# Mutating a nanobody against a DsrE/DsrF-like protein

The surface this nanobody covers on its target, a DsrE/DsrF-like family protein from *Picrophilus torridus*, is built mostly from helices and loops. Acidic and basic side chains lie there among hydrophobic ones.

Target sequence: MDRLLIIIVSGDKERAMLGMNFAMHTTIDTKLVLFGPSENLVTEDDDARNMASKLIENGIITTACINYVKDKPAESKLREMRIVLEPVGKIISDYIKDGYVPVTF

Starting nanobody: EVQLVESGGGLVQPGGSLRLSCAASDYTLSDAYVGWYRQAPGKGREFVAAIDADGNTYYADSVKGRFTISRDNSKNTVYLQMNSLRAEDTAVYYCAAINPRRGGKEYWGQGTQVTVSS

This is the structural model for those sequences.
């Protein structure tokens, strides 16, 4: 059974949007984690925010990294979007152990 | 069928305390990220506090030092102890749960009303 874990690190809009758009349209069982500059991007850019909101509604986004945004403006904004904020290292490891193949953007 | 049920809301005077409970059926809260959110009339839903599966706690700035989130795994229940309540804390309080390690659906309770009024 094919399972995909998309990890969006990049704060570059074009690269991040490619990863999110792929997650939205793939037929493979897919989950997505925001990890790094992408966490700021989805709070600051309207197109990225709208795409991330759709991914949340579809249950594709699971978490964003609390350690990257803690005590910064993005923290409260991500919580308002209802993205779970946790340390993501263990989350990623657990997905890999559960057979998800990681792909980074 | 997964159900989250909030309880413990009510009317309280400023400076008072309430303890909210979120009890789950057909869902294990000890493995979950559990959050409390609130919504005042005419406003959006606002993050209040959360506890993750490892027991780390997180609070909105507006409630730090006044509210405490905790979990009792033997009762499959998460609590929000609310002290030093203010009029601006008046809202419907919701609990929500998700297991981010397995992905999937976010579950919400029906909400419990908290009213702080003299």
């Amino acid at each position: 059974m094919d399972r995909l874990l998309i990890i969006i690190v990049s704060g570059d809009k074009e690269r991040a949007m490619l990863g999110m758009n792929f997650a939205m349209h793939t037929t493979i069982d897919t989950k997505l984690v925001l990890f790094g500059p992408s966490e700021n991007l989805v709070t600051e850019d309207d197109d990225a925010r709208n795409m991330a909101s759709k991914l949340i509604e579809n249950g594709i986004i699971t978490t964003a990294c609390i350690n990257y945004v803690k005590d910064k403006p993005a923290e409260s904004k991500l919580r308002e979007m209802r993205i779970v904020l946790e340390p993501v290292g263990k989350i990623i490891s657990d997905y890999i152990k559960d057979g998800y193949v990681p792909v980074t953007f | 069928e997964v159900q989250l049920v909030e309880s413990g809301g009510g009317l309280v005077q400023p400076g008072g305390s309430l303890r909210l409970s979120c009890a789950a059926s057909d869902y294990t809260l000890s493995d979950a990220y559990v959050g409390w959110y609130r919504q005042a009339p005419g406003k959006g839903r606002e993050f209040v506090a959360a506890i993750d599966a490892d027991g780390n706690t997180y609070y909105a700035d507006s409630v730090k030092g006044r509210f405490t989130i905790s979990r009792d795994n033997s009762k499959n229940t998460v609590y929000l102890q609310m002290n030093s309540l203010r009029a601006e804390d008046t809202a419907v309080y919701y609990c929500a749960a998700i297991n981010p390690r397995r992905g999937g659906k976010e579950y919400w309770g029906q909400g419990t009303q908290v009213t702080v009024s003299s």

All structures and effects here were computed rather than measured, so real binding may differ. Residues are numbered sequentially along each chain, not by an antibody scheme. Every mutation was in the nanobody, and each design was made from and compared with the incumbent, the best design so far.

## 1. Tyr33→Phe + Arg101→Gly

This pair was expected to reduce affinity. In CDR1, Tyr33 had hydrogen-bonded to target Arg79 and lain against Val84 and Glu86. In CDR3, Arg101 had formed salt bridges with target Glu86 and Asp94. Phenylalanine lacks the hydroxyl and glycine the whole side chain, but the design could not be placed reliably on the target, and neither loss could be singled out.

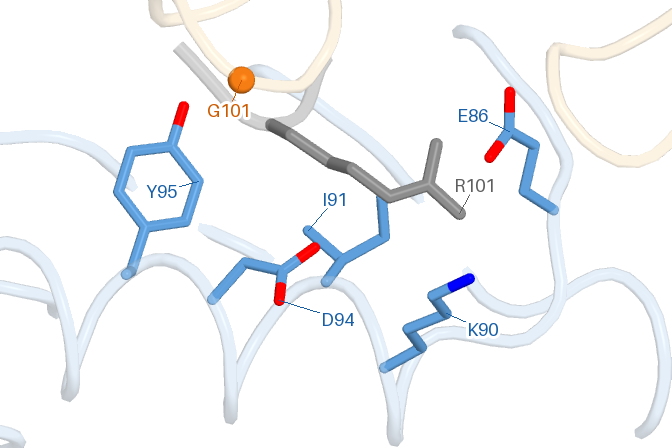
Arg101→Gly overlaid on the incumbent's pose near target Glu86 and Asp94, with the old side chain gray, the new orange and target residues blue. Only one of the repeated predictions is pictured each time, with dashes for its possible hydrogen bonds; some don't hold up in repeat predictions, and the text doesn't count them.

## 2. Pro100→Ile + Glu106→Asp

Predicted affinity fell with these CDR3 mutations, and the binding mode became uncertain. Pro100 had nestled against target Thr63, Val84 and Ile91, its backbone hydrogen-bonded to Tyr95, while Glu106 had paired with target Arg82. Losing proline's rigidity or shortening the acid could have been responsible.

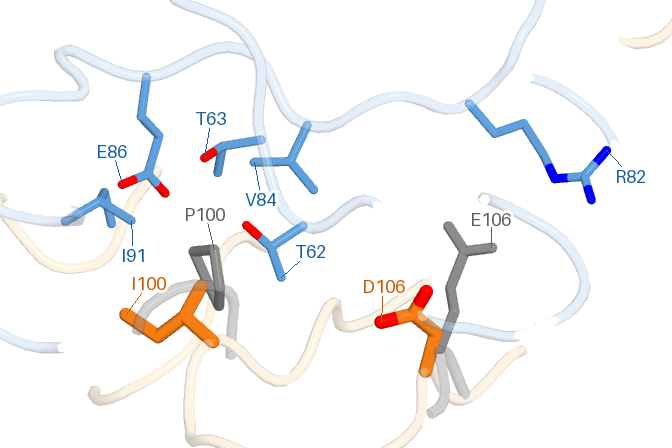
Pro100→Ile and Glu106→Asp overlaid on the incumbent's pose, with target Thr63, Arg82, Val84 and Ile91.

## 3. Arg101→Ser + Glu106→Gly

The expected effect was a reduction in affinity. Serine and glycine cannot supply the original salt bridges, from Arg101 to target Glu86 and Asp94 and from Glu106 to target Arg82. No dependable complex emerged to show which mutation mattered more.

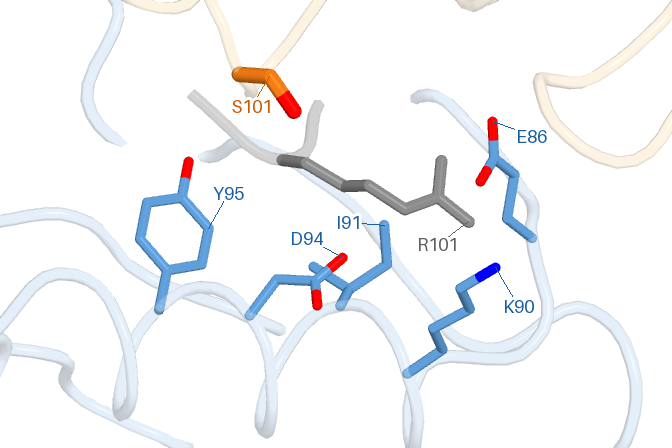
Arg101→Ser overlaid on the incumbent's pose beside target Glu86, Ile91 and Asp94.

## 4. Ala53→Val + Tyr58→His

Together, these CDR2 mutations were expected to lower affinity. Ala53 had only grazed target Glu86, whereas Tyr58 had rested on target Ile66 and Arg79. A smaller, more polar histidine might cover that patch less well, but the placement was uncertain and valine may have contributed.

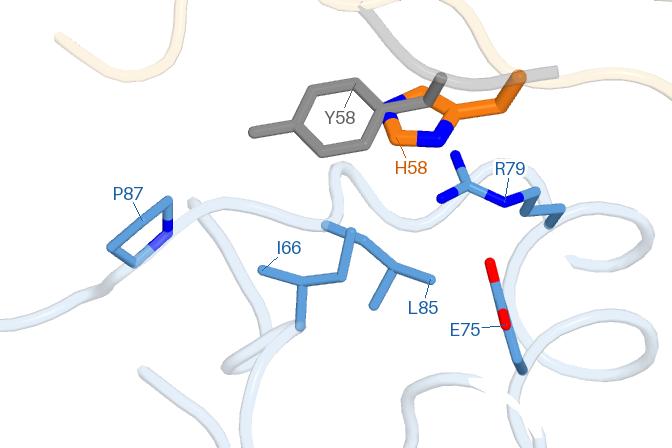
Tyr58→His with target Ile66 and Arg79.

## 5. Asp54→Arg + Gly104→Ser

Affinity was predicted to drop. Asp54 in CDR2 had formed a salt bridge with target Lys90, and Gly104 in CDR3 had brushed target Gly59. Arginine could repel the lysine, and serine could restrict the loop, though the model gave no trustworthy arrangement in which to check either idea.

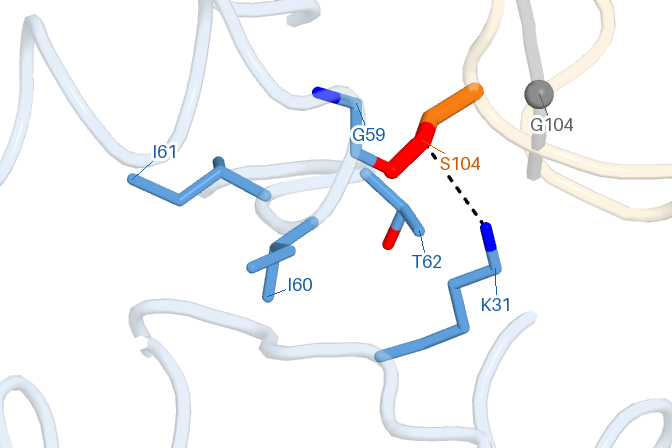
Gly104→Ser near target Lys31 and Gly59.

## 6. Asp52→Asn + Pro100→Asp

This design was expected to reduce affinity and had no well-defined binding mode. Asp52 in CDR2 had sat against the like-charged target Glu86, so neutralizing it might have helped. Any benefit may have been outweighed by putting an acid where Pro100 had met target Val84 and Ile91.

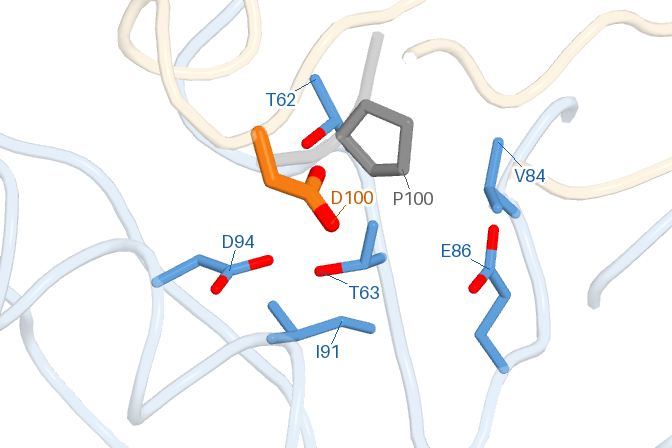
Pro100→Asp among target Thr63, Val84, Ile91 and Asp94.

## 7. Pro100→Leu

On its own, this mutation lowered predicted affinity. Leucine is hydrophobic enough to suit proline's neighbors, target Val84 and Ile91, yet the nanobody no longer settled convincingly on the target. Proline's compact shape or its hold on the backbone therefore seemed to matter.

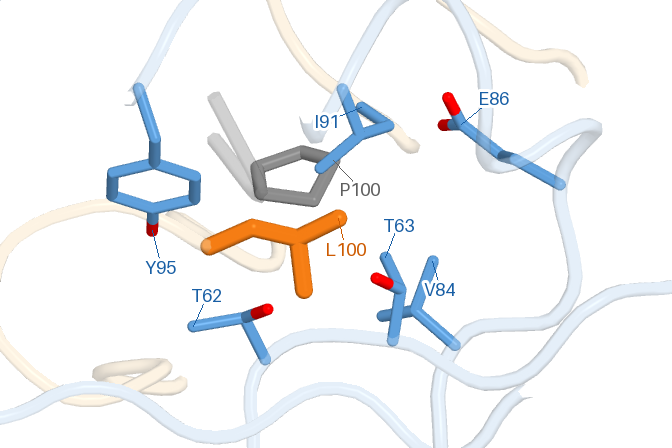
Pro100→Leu overlaid on the incumbent's pose beside target Thr63, Val84 and Ile91.

## 8. Arg101→Gly + Gly103→Ala

A loss of affinity was expected here, with the complex poorly defined. Glycine removed the side chain with which Arg101 had reached target Glu86, Ile91 and Asp94. Alanine added a methyl group where the Gly103 backbone had hydrogen-bonded to target Tyr95. Their effects could not be separated.

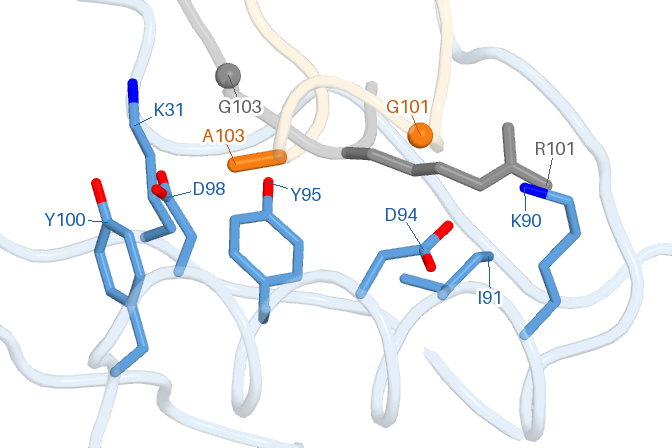
Arg101→Gly and Gly103→Ala with target Lys31, Ile91, Asp94 and Tyr95.

## 9. Pro100→Arg

Arginine at this position was expected to reduce affinity. It put a long, charged chain where a small ring had fitted against target Thr63, Val84 and Ile91. Its new contacts could not be trusted, but the result again suggested a need for proline's shape.

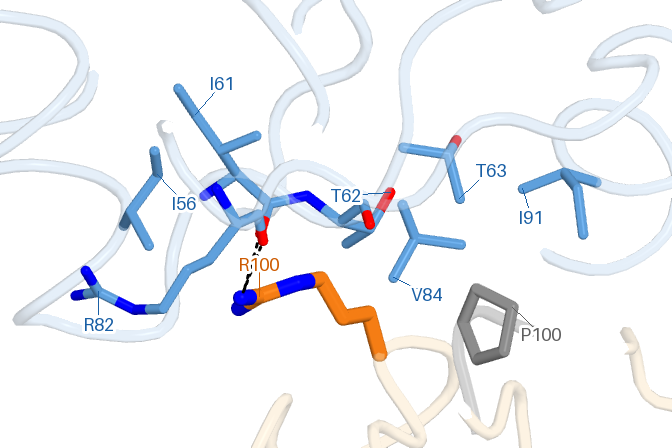
Pro100→Arg near target Thr63, Arg82, Val84 and Ile91.

## 10. Arg101→Asp

The charge reversal weakened predicted binding and left the nanobody's position in doubt. Although Arg101 had been close to the positive target Lys90, its salt-bridge partners, Glu86 and Asp94, were acids. Aspartate would probably repel them and be too short to cover target Ile91.

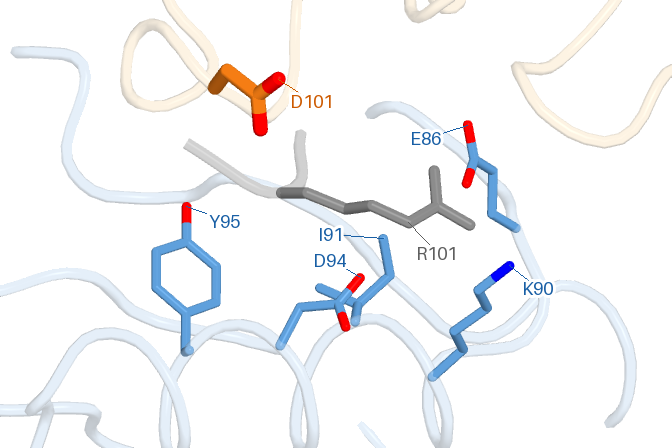
Arg101→Asp overlaid on the incumbent's pose beside target Glu86, Lys90 and Asp94.

## 11. Gly103→Tyr

This single mutation was expected to reduce affinity. Gly103 had bonded to target Tyr95 through its backbone, an approach that may leave little room for a side chain or need glycine's flexibility. With tyrosine, no reliable complex was found.

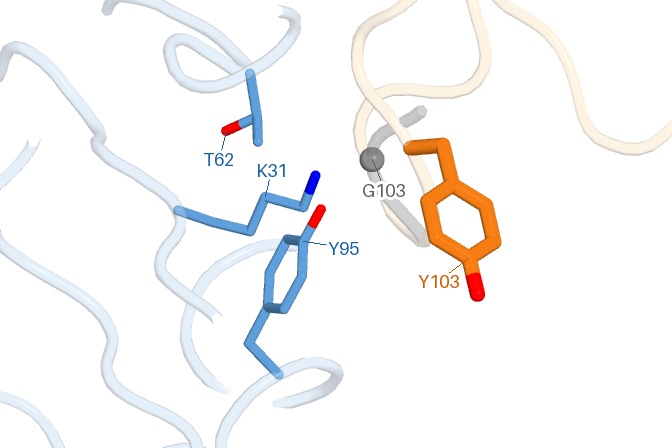
Gly103→Tyr with target Lys31, Thr62 and Tyr95.

## 12. Asp54→Gln

Expected affinity was essentially unchanged, so the starting nanobody remained the incumbent. The salt bridge to target Lys90 gave way to glutamine resting on target Pro87. Elsewhere, the nanobody's Gly103 gained a backbone hydrogen bond to target Lys31, and its Tyr33 lost contact with target Glu86. The salt bridge thus appeared replaceable.

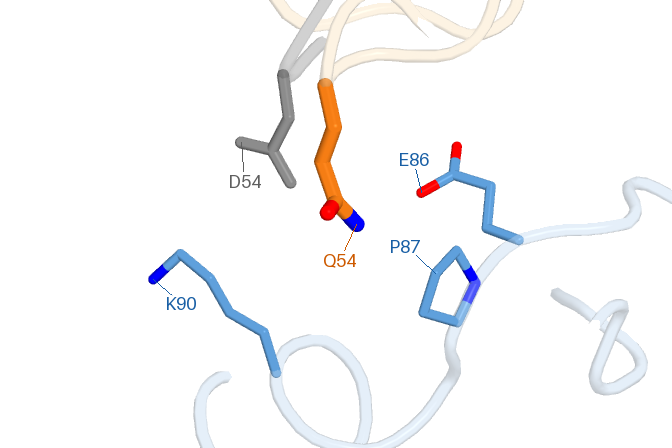
Asp54→Gln beside target Glu86, Pro87 and Lys90.

## 13. Asp52→Ile

This mutation was expected to enhance affinity greatly, and the design became the incumbent. Aspartate had pressed a negative charge against target Glu86. Isoleucine kept that contact without the charge and also reached target Pro87. Relieving repulsion and adding nonpolar contact plausibly explained the gain, which came even though the nanobody's Tyr58 lost touch with target Arg79.

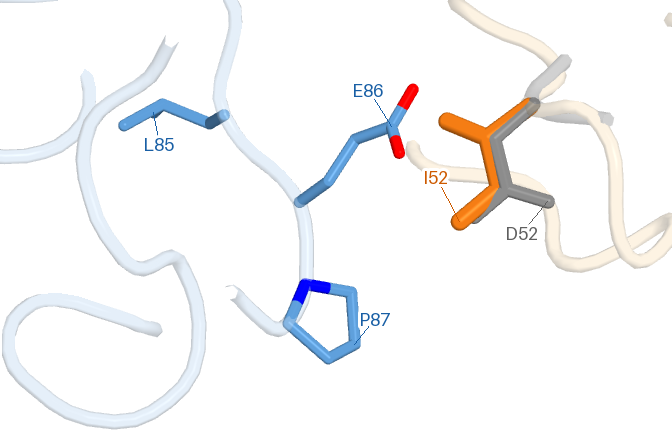
Asp52→Ile with target Leu85, Glu86 and Pro87.

## 14. Pro100→Tyr + Gly104→Leu

Predicted affinity fell sharply from that of the Ile52 incumbent. There, Pro100 had lain against target Thr63 and Ile91, and Gly104 had made a backbone-to-backbone hydrogen bond with target Gly59. Bulky side chains may have disrupted this close fit, but with no credible placement, neither mutation could be blamed alone.

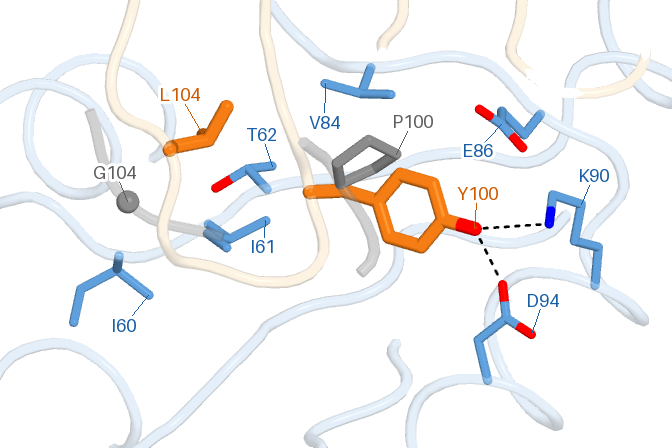
Pro100→Tyr and Gly104→Leu near target Thr62, Val84 and Glu86.

## 15. Tyr33→Trp + Arg102→Lys

The pair was expected to enhance affinity and joined Ile52 in a new incumbent. Tryptophan kept tyrosine's contacts with target Val84 and Glu86 but gave up the hydrogen bond to Arg79, while the nanobody's framework Tyr37 gained one to that arginine's backbone. In CDR3, Lys102 only skimmed target Lys31 and Tyr95, as Arg102 had. The broader ring was a plausible source of the gain, though it was not tested alone.

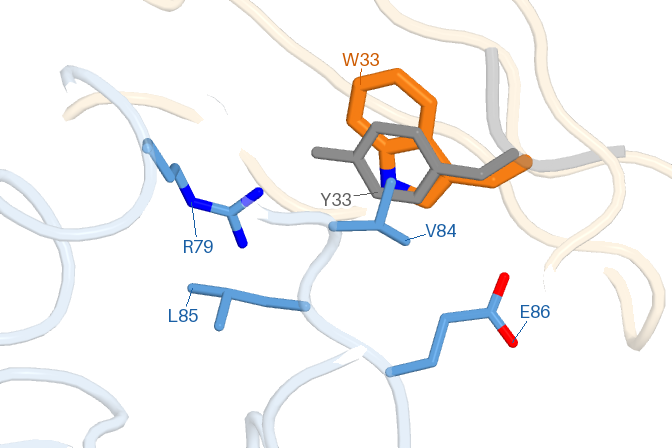
Tyr33→Trp with target Arg79, Val84 and Glu86.

## 16. Lys102→Tyr + Gly103→Tyr

A large reduction in affinity was expected, and the binding mode became unclear. Lys102 had made only glancing contact with the target, but the Gly103 backbone had still bonded to target Tyr95. Since Gly103→Tyr had been unfavorable alone, it was the likelier cause.

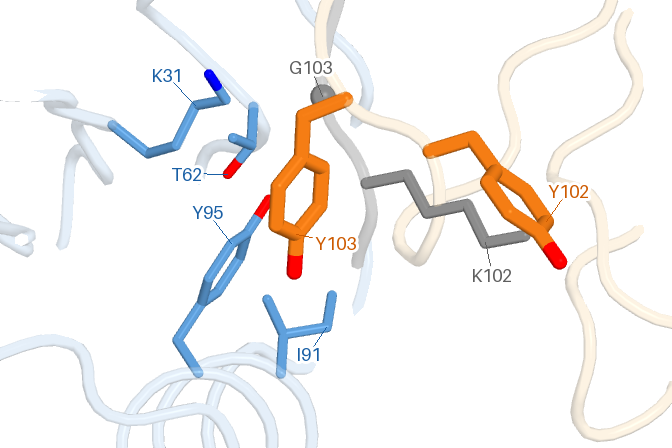
Lys102→Tyr and Gly103→Tyr overlaid on the incumbent's pose near target Lys31 and Tyr95.

## 17. Asn56→Asp + Glu106→Met

These mutations were expected to enhance affinity, and both were kept. Position 56 in CDR2 had no lasting target contact before or after. Glu106 had by then only a light touch on target Arg82, and methionine brushed both Arg82 and Val84. Such faint contacts did not explain the gain.

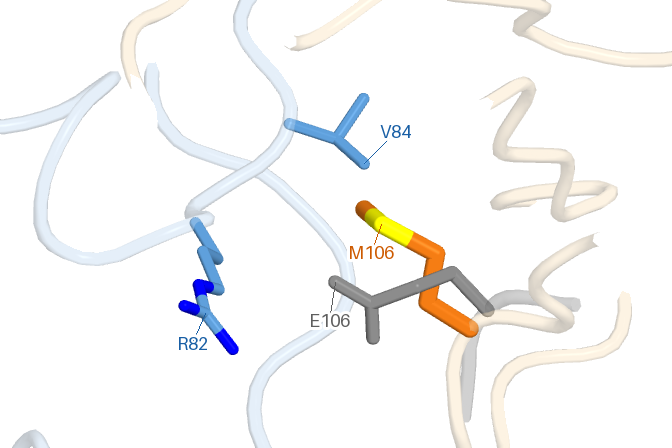
Glu106→Met beside target Arg82 and Val84.

## The resulting nanobody

Design 17 was the best overall, carrying Tyr33→Trp + Asp52→Ile + Asn56→Asp + Arg102→Lys + Glu106→Met. Its interface was modelled with confidence, and its expected affinity was far above that of the start.

Final sequence: EVQLVESGGGLVQPGGSLRLSCAASDYTLSDAWVGWYRQAPGKGREFVAAIIADGDTYYADSVKGRFTISRDNSKNTVYLQMNSLRAEDTAVYYCAAINPRKGGKMYWGQGTQVTVSS

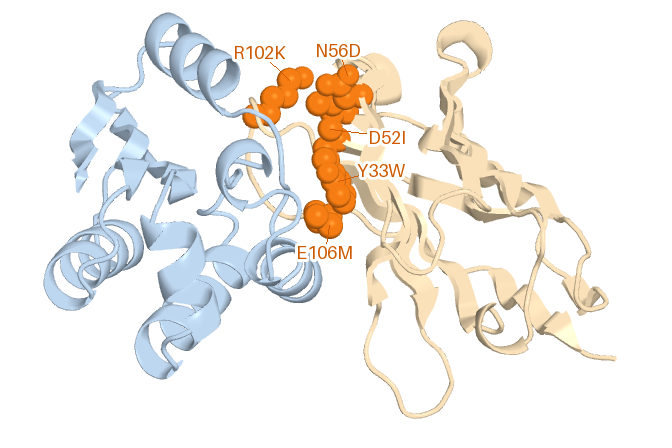
The whole final complex, with the target pale blue, the nanobody pale orange and side chains that differ from the start as orange spheres.

## What this target wants from a binder

The predictions favored uncharged, hydrophobic side chains over target Val84 and Glu86. Isoleucine at nanobody position 52 gave the clearest gain, and tryptophan at 33 was part of another.

In CDR3, they favored keeping Pro100 against target Thr63 and Ile91, and the long, positive Arg101 across target Ile91 to Asp94. Glycine suited positions 103 and 104, whose backbones bonded to target Tyr95 and Gly59, respectively. Beside them, the nanobody's Lys105 reached target Glu57 and Asn58.

Aromatic residues supported the rest of the modelled interface. The nanobody's Tyr58 covered target Ile66, while framework Tyr37, Phe47 and Trp108 met the stretch from target Arg79 to Arg82. Salt bridges from nanobody positions 54 and 106 appeared dispensable.

The predictions argued against an acid at position 52 or 101, replacing Pro100, and adding bulk to the glycines at 103 and 104, although the evidence at 104 came only from paired mutations.